# A minibinder against a Psychrobacter DUF6559 protein

A histidine sat near the middle of the chosen site, on a helix that also displayed a tyrosine and a phenylalanine. It belonged to the target, a DUF6559 family protein from an uncultured Psychrobacter species, whose sequence here may represent a single domain. The starting minibinder had 63 residues, arranged as two helices joined by a long loop.

Target sequence: MKLFASYANFKKDCAIHAYMVRLPTMLSANYDRSERYTPEQVIKSIEISTLPQDYKSYAVAMFCDRDAFERYYQTADAPWVYDEIRAKIARLHFRGYISFSVADVYSVSDACNSSSSSGCSSDSGSSDGGGGD

Starting binder: SLRAEIERPMRLMDEIERDAERYRRRLAENGGRVNRFGAAPRFLSPENLRRNRRFLRALLRAV

Folding the sequences together gives this model.
């Protein structure tokens, strides 16, 4: 039956959304706004929060580069793991562009949260070509 | 229980819909652009949110 496989995927999609929207404000408050974070910073922020605890590797892939991810999860011999996670995030939120940056994540987060004043928005001017949907 | 495990995600959908409303409001304020990808995220589209809620309701009926 497809229902439980679809439900597992739905939970994963919801976790990815929660990390994208809520984690940037926590990271910027605790470690300052940055273009890059360490896996330890990402994991710690999730563990002290009410965010989903079962999909932390998706958040690490969202906020950390490949070398940091592969070192933390010991996946140097499984390079497709990081790529598959990034592809999933990109399909949901960035039109399939797996080269999205932390700045792009902040743009989504800033738009989904109300901000009172004093802009601290950042904007990456980079664009990349790539398959969309 | 299994039913309670599904009803919790229904409330999560309410939060996601509020996030999507804020996103769309910011798009309208910024002339249709929030990031360099232009369009709103697929996950937050009204069509996708409706599909997800319909899916959860169907799951609740099955249990």
């Amino acid at each position: 039956m497809k229902l439980f496989a679809s439900y597992a995927n739905f939970k994963k999609d919801c976790a990815i959304h929660a990390y994208m929207v809520r984690l940037p404000t926590m990271l910027s408050a605790n470690y300052d706004r940055s273009e890059r974070y360490t896996p330890e910073q990402v994991i710690k922020s999730i563990e002290i929060s009410t965010l989903p605890q079962d999909y932390k590797s998706y958040a690490v892939a969202m906020f950390c580069d490949r070398d940091a991810f592969e070192r933390y999860y010991q996946t140097a011999d499984a390079p497709w793991v990081y790529d598959e996670i990034r592809a999933k995030i990109a399909r949901l939120h960035f039109r399939g562009y797996i080269s999205f940056s932390v700045a792009d994540v902040y743009s989504v987060s800033d738009a989904c949260n109300s901000s009172s004043s004093s802009g601290c928005s950042s904007d990456s001017g980079s664009s990349d070509g790539g398959g969309g949907d | 229980s299994l039913r309670a495990e599904i009803e919790r995600p229904m409330r999560l959908m309410d939060e996601i819909e509020r996030d999507a409303e804020r996103y769309r409001r910011r798009l309208a304020e910024n002339g249709g652009r929030v990031n360099r990808f232009g369009a709103a995220p697929r996950f937050l589209s009204p069509e996708n949110l409706r599909r997800n809620r319909r899916f959860l309701r169907a799951l609740l009926r099955a249990v």

All structures and outcomes below were predicted by computer, and none was measured. Each candidate carried one mutation in the binder and was compared with the template, meaning the best design found up to that point.

## The first helix and the loop beside Leu92

The first candidate carried Tyr23Glu. In the binder's first helix, Tyr23 had rested against Val108, Ala111 and Cys112 of the target. The calculation disfavored the mutation, and the starting design remained the template. Glutamate reached only Ala111. These target side chains are small and largely nonpolar, so a broad aromatic ring probably covered them better than a carboxylate, which is costly to shield from water.

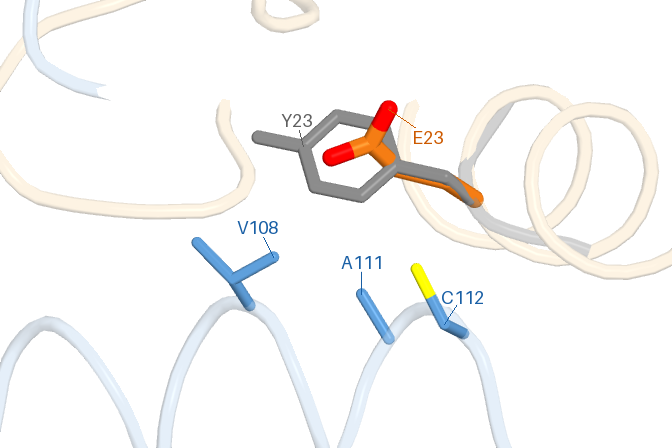
Close-up of Tyr23Glu with the old side chain in gray, the new one in orange, and target residues Val108, Ala111 and Cys112 in blue. Each close-up shows one of several predicted models, with close polar atoms joined by dashes; a bond that most other predictions lack is treated as absent in the text.

Arg42Tyr altered a loop residue whose contact with the target was a hydrogen bond from its own backbone to that of Leu92. This candidate ranked higher and became the template. Tyrosine made the same bond and added no other contact, leaving the gain without a direct explanation. One possibility was that removing a positive charge eased repulsion from the target's nearby Arg91.

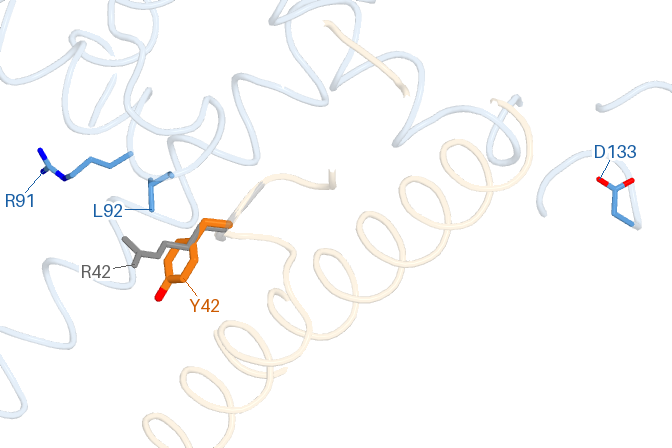
Close-up of Arg42Tyr with target residues Arg91, Leu92 and Asp133.

Glu7Arg reversed a charge in the first helix, at a position that had no consistent contact with the target. The ranking was essentially unchanged, and Glu7 was kept. Arginine also stayed clear of the target, although the binder's Pro41 picked up a contact with the target's Val108. Charge apparently mattered little this far from the interface.

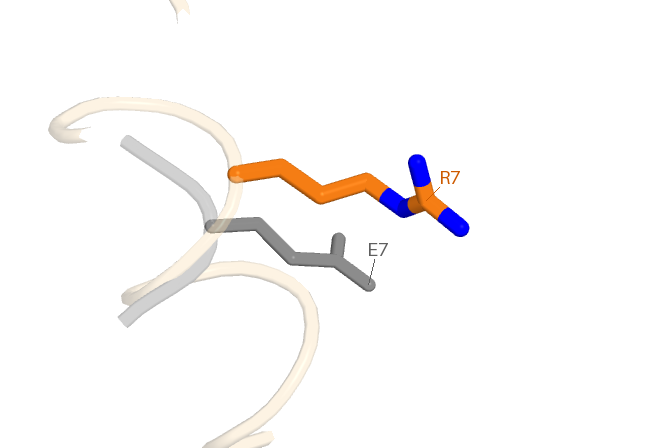
Close-up of Glu7Arg, with no target residue near enough to be drawn.

Arg26Lys exchanged one basic residue for another where the first helix lay against the target's Ala111. The candidate performed on a par with the template in silico and was set aside. Lysine preserved the contact, suggesting that the hydrocarbon stem common to both side chains was sufficient.

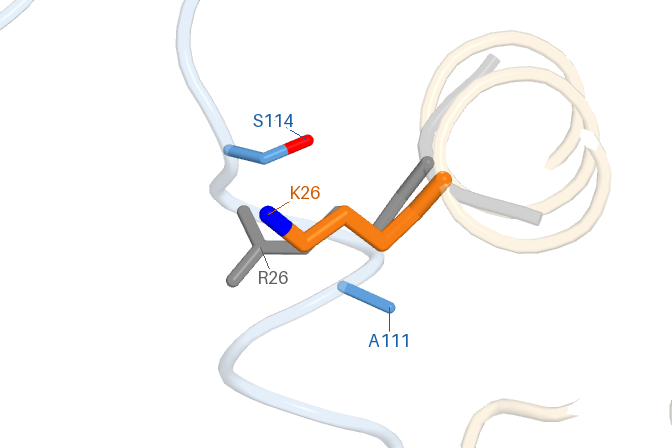
Close-up of Arg26Lys with target residues Ala111 and Ser114.

## Contacts with Asp104, His17 and Cys112

In the binder's loop, Arg36 formed a salt bridge with the target's Asp104, and the next candidate replaced it through Arg36Val. By the model, this design was less likely to bind, so the arginine stayed. Valine only grazed Asp104. Being short and uncharged, it could not pair with the carboxylate, and the missing salt bridge was the likely cause of the drop.

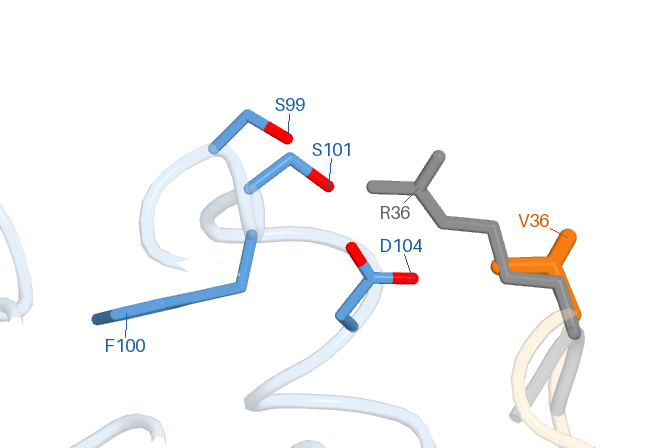
Close-up of Arg36Val with target residues Ser99, Phe100, Ser101 and Asp104.

Phe43Gly removed a loop side chain that had nestled among the target's Asp13, Cys14, His17, Leu92 and His93, while its backbone hydrogen-bonded to that of Leu92. The candidate underperformed in silico and was discarded. Glycine retained the backbone bond but none of the packing. Other binder residues lost contacts too: Tyr42 its bond to Leu92, Leu44 its contact with His17, and Val34 its contact with Ser107. The ring probably both filled a pocket and steadied the loop, which glycine would leave more flexible.

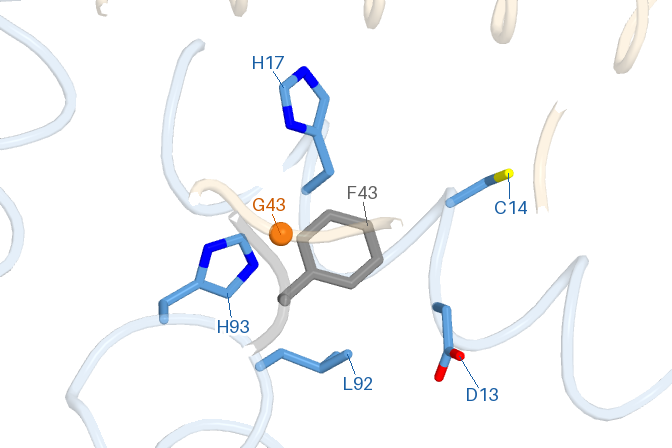
Close-up of Phe43Gly with target residues Asp13, Cys14, His17, Leu92 and His93.

Arg22Glu reversed another charge in the first helix. The binder's Arg22 had leaned on the target's Cys112 and hydrogen-bonded to its backbone, while lying close to a like charge, the target's own Arg22. The mutation ranked worse and was not retained. Glutamate touched Cys112 and Ser114 but made neither that hydrogen bond nor a salt bridge to the target's arginine, and the binder's Val34 left Ser107. Arginine can donate a hydrogen bond to a backbone carbonyl and glutamate cannot, which may have outweighed any relief from repulsion.

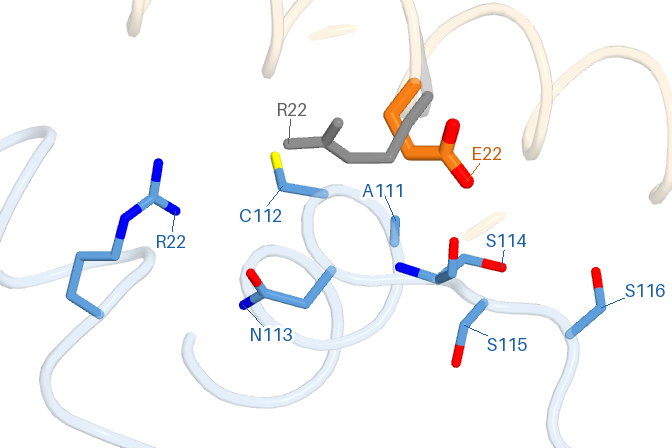
Close-up of Arg22Glu with target residues Arg22, Ala111, Cys112, Asn113, Ser114, Ser115 and Ser116.

## The Tyr7 patch and the middle of the loop

Pro9Tyr fell early in the first helix, where proline touched the target's Tyr7 and Phe10. The calculation favored this candidate, which became the template and carried Tyr42 forward with it. The new ring kept both contacts and extended to Lys11 and Cys14. The binder's Glu5 also rearranged, trading a backbone hydrogen bond to Tyr7 for a side-chain one, settling against that residue and forming a salt bridge with Lys11. Wider coverage of the target helix probably helped. So might the removal of proline, which lacks the amide hydrogen needed for regular helical bonding.

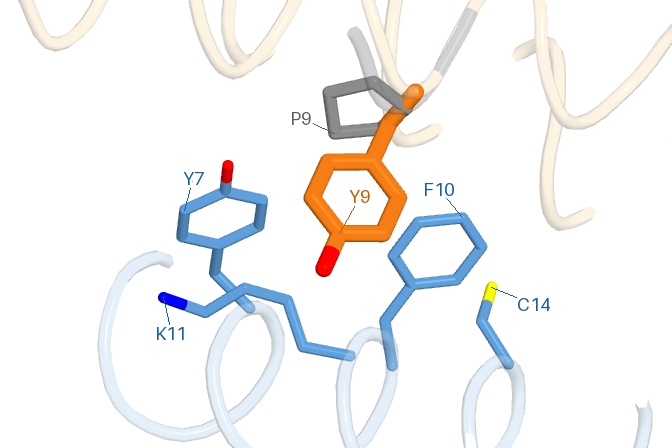
Close-up of Pro9Tyr with target residues Tyr7, Phe10, Lys11 and Cys14.

Gly38Ser added a small side chain at a loop position that did not regularly meet the target. The candidate ranked level with the template, and glycine was kept. Serine found no partner either. Elsewhere, the binder's Leu59 gained a contact with the target's Phe4, while Arg36 lost a hydrogen bond to the backbone of Ser99 and Phe37 moved off Phe100. These shifts may have been minor or may have offset one another.

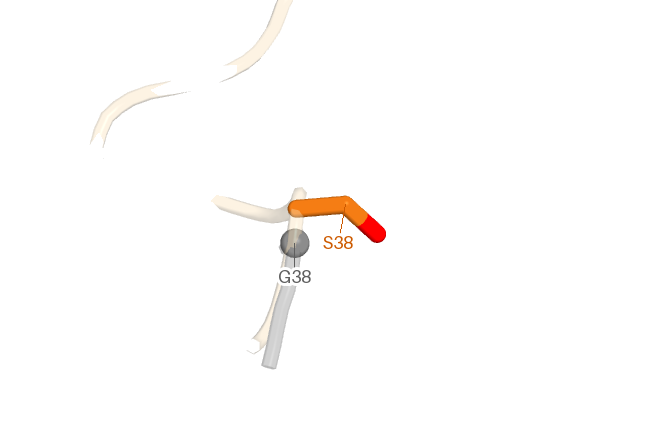
Close-up of Gly38Ser, with no target residue near enough to be drawn.

Ala40Ile enlarged another loop residue that lacked any lasting contact with the target. It outperformed the template in silico and took its place, joining Tyr9 and Tyr42. Isoleucine itself remained off the target. The binder's Asn35 gained a hydrogen bond to the target's Ser107, whereas Tyr23 lost Cys112, Val34 lost Ser107, and Arg36 lost its bond to the Ser99 backbone. This mixed exchange did not account for the improvement. A β-branched side chain might have restricted the loop to a suitable shape, but that remained conjecture.

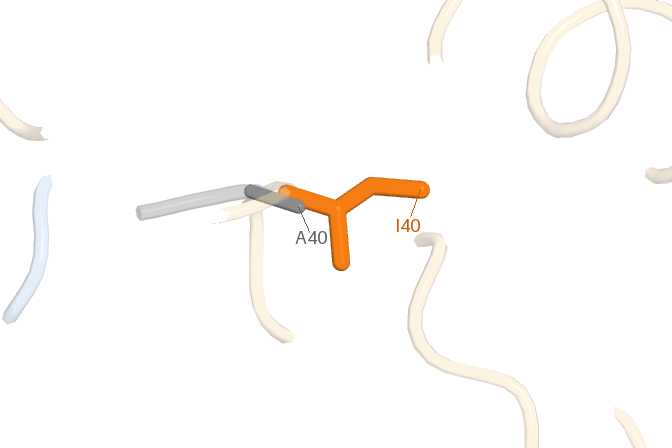
Close-up of Ala40Ile, with no target residue near enough to be drawn.

Next door, Ala39Leu lengthened a side chain that only brushed the target's Arg95. The calculation showed no preference, so the template stood. Leucine made fuller contact with Arg95, but the binder's Phe37 lost its backbone hydrogen bond to the same residue. The added packing may simply have balanced the lost bond.

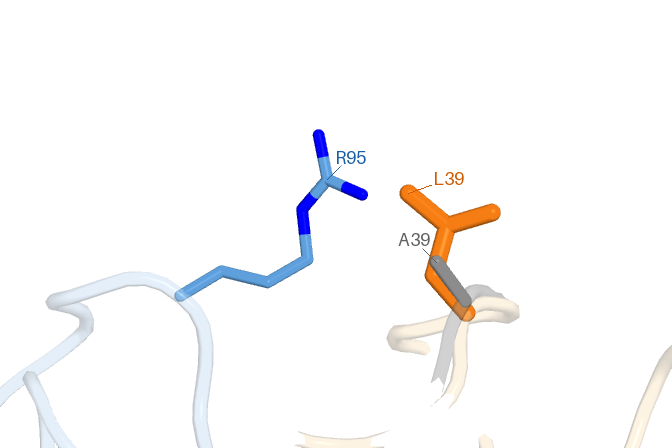
Close-up of Ala39Leu with target residue Arg95.

## The rim of the site and the loop's side chains

Glu29Tyr lay at the far end of the first helix, where glutamate had marginal contact with the target's Ser117. This candidate ranked about the same and was not adopted. Tyrosine formed no persistent contact, although the binder's Val34 returned to the target's Ser107. The serine-rich target loop nearby probably offered little surface for an aromatic ring.

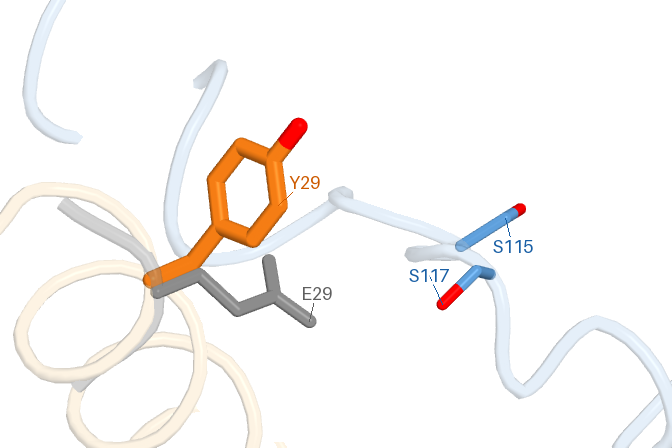
Close-up of Glu29Tyr with target residues Ser115 and Ser117.

Leu44Ile moved the branch point of a loop side chain that sat against the target's His17. By the model, binding was about as likely as before, and leucine stayed. Isoleucine only skimmed His17 and Cys112. The binder's Asp19 formed a salt bridge with the target's Arg22, which also came near the binder's Arg22, and Tyr23 regained Cys112. Meanwhile, the hydrogen bonds from Asn35 to Ser107 and from Phe37 to Arg95 disappeared. Gains and losses seemed to cancel.

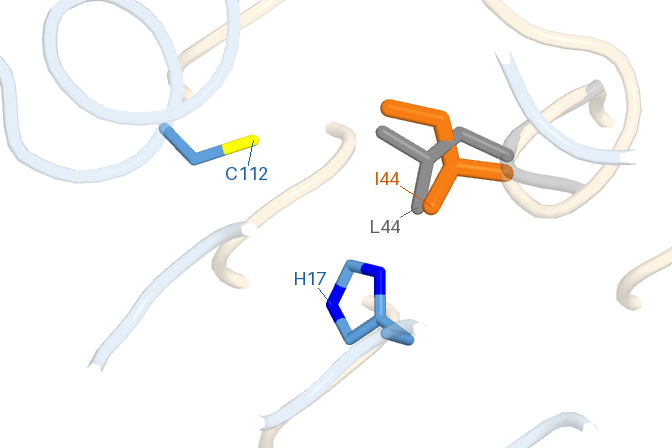
Close-up of Leu44Ile with target residues His17 and Cys112.

Tyr42Val revisited the loop position that bonded, backbone to backbone, with the target's Leu92. The ranking held steady, and Tyr42 was retained. Valine kept the bond, though the binder's Phe43 lost contact with the target's Cys14. An aromatic ring was evidently unnecessary here, consistent with the idea that the earlier gain came from removing arginine.

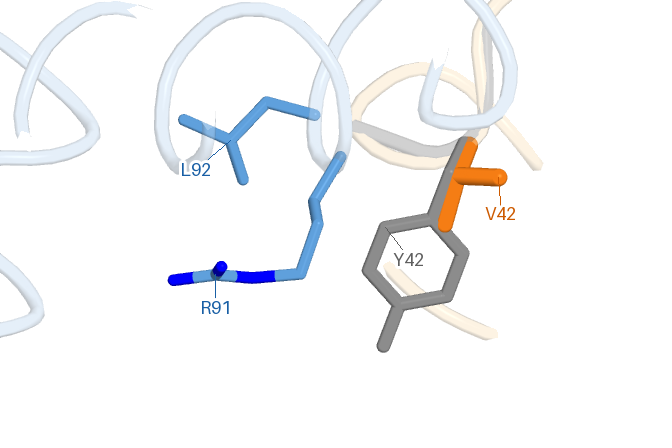
Close-up of Tyr42Val with target residues Arg91 and Leu92.

Phe37Tyr added a hydroxyl to a loop residue that lay against the target's Phe94, Arg95, Tyr97 and Asp104 and made a backbone hydrogen bond to Arg95. The calculation neither favored nor disfavored it, leaving the template unchanged. Tyrosine kept the same neighbors and hydrogen-bonded to Asp104, while the bond to Arg95 was lost and the binder's Val34 regained Ser107. Either ring seemed to suit this partly aromatic patch.

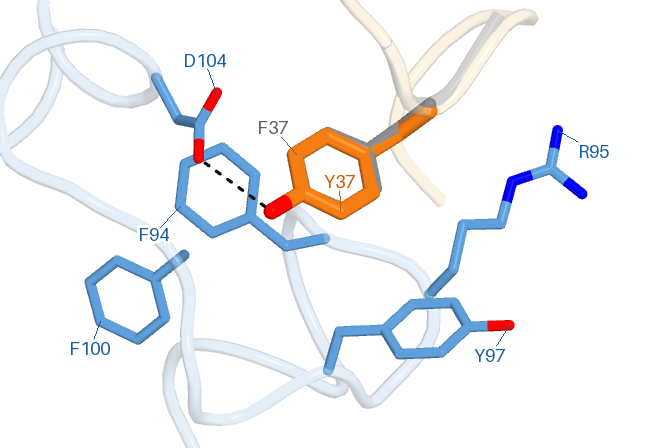
Close-up of Phe37Tyr with target residues Phe94, Arg95, Tyr97, Phe100 and Asp104.

Tyr42Trp placed a larger ring where tyrosine had engaged the target's Leu92 through the backbone alone. The candidate tied with the template and was set aside. Tryptophan preserved the bond and also rested against Leu92, to no evident benefit. Tyrosine, valine and tryptophan thus behaved alike despite their different sizes, and what they shared, unlike arginine, was a lack of charge.

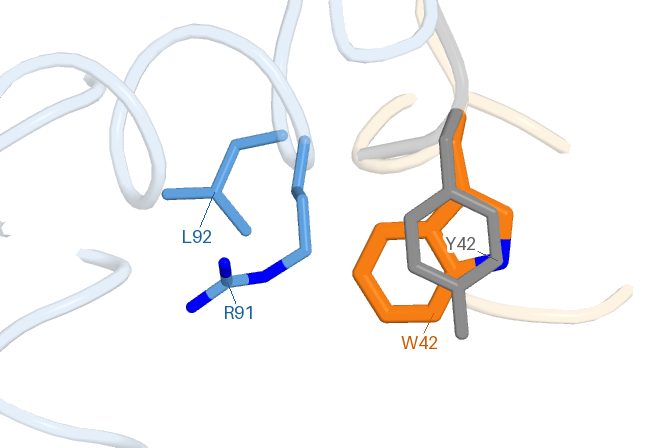
Close-up of Tyr42Trp with target residues Arg91 and Leu92.

## The target helix from Tyr7 to His17

Glu5Gln neutralized a residue of the first helix that touched and hydrogen-bonded to the target's Tyr7 and formed a salt bridge with Lys11. Its rank was comparable to the template's, and Glu5 remained. Glutamine kept both interactions with Tyr7 but not the salt bridge. That ion pair therefore appeared to contribute little, and was unlikely to have been the main benefit of Pro9Tyr.

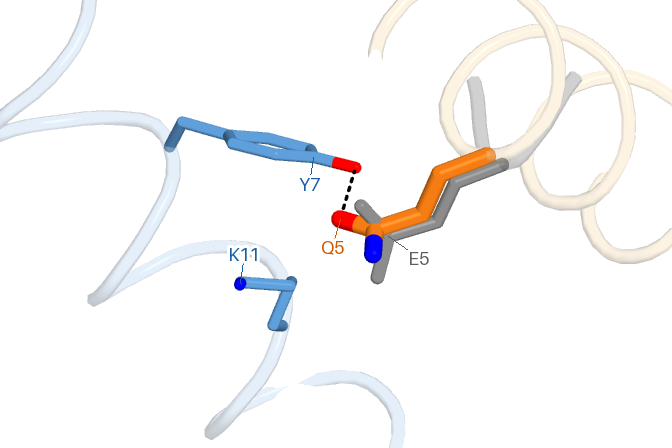
Close-up of Glu5Gln with target residues Tyr7 and Lys11.

Phe43Trp enlarged the loop's ring among the target's Asp13, Cys14, His17, Leu92 and His93, where phenylalanine also made a backbone bond to Leu92. The two designs ranked similarly, so Phe43 was kept. Tryptophan retained all those interactions, reached Phe10 and hydrogen-bonded to His17, while the binder's Leu44 lost His17. The binder's Tyr23 regained Cys112, and the target's Arg22 paired with Asp19 while approaching the binder's Arg22. Set beside the glycine result, this suggested that the pocket needed filling but that phenylalanine was already large enough.

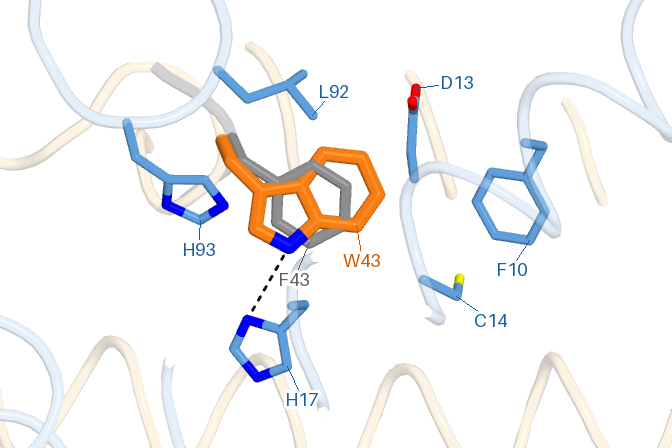
Close-up of Phe43Trp with target residues Phe10, Asp13, Cys14, His17, Leu92 and His93.

## The assembled interface

The best design overall combined Pro9Tyr, Ala40Ile and Arg42Tyr. It ranked far higher than the starting binder, and its interface was predicted with confidence.

Final binder: SLRAEIERYMRLMDEIERDAERYRRRLAENGGRVNRFGAIPYFLSPENLRRNRRFLRALLRAV

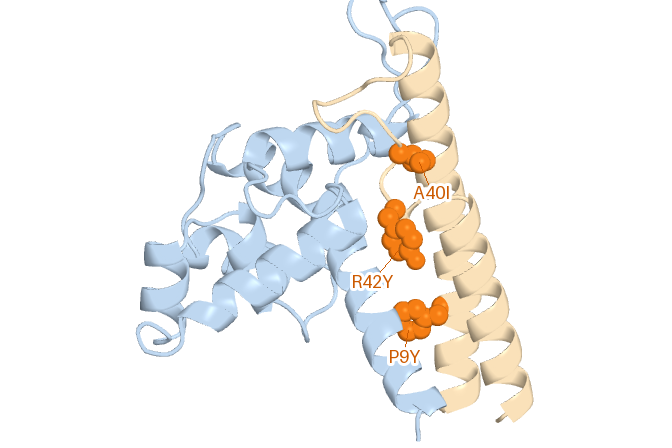
The whole final complex, with the target in pale blue, the binder in pale orange, and side chains that differ from the start as orange spheres.

The predictions favored aromatic side chains at several points on the binder. Phenylalanine or tryptophan at position 43 filled the pocket between the target's His17 and Leu92, Tyr23 covered Val108 and Ala111, and Tyr9 spanned the target helix from Tyr7 to Cys14. Position 37 accepted phenylalanine or tyrosine against Phe94 and Tyr97. The second helix added Phe55, Leu56 and Leu59 around the target's Leu3, Tyr7 and Phe10, although these positions were never varied.

Among polar contacts, the calculations favored the binder's Arg36 opposite Asp104 and its Arg22 beside the backbone of Cys112, whereas the charge at position 5 was dispensable. In the loop, they preferred an uncharged residue at position 42, with its backbone bonded to the target's Leu92, and isoleucine over alanine at position 40, probably for an indirect reason. The choices to avoid, by the model, were glycine at binder position 43, glutamate at 22 or 23, valine at 36, proline at 9 and arginine at 42.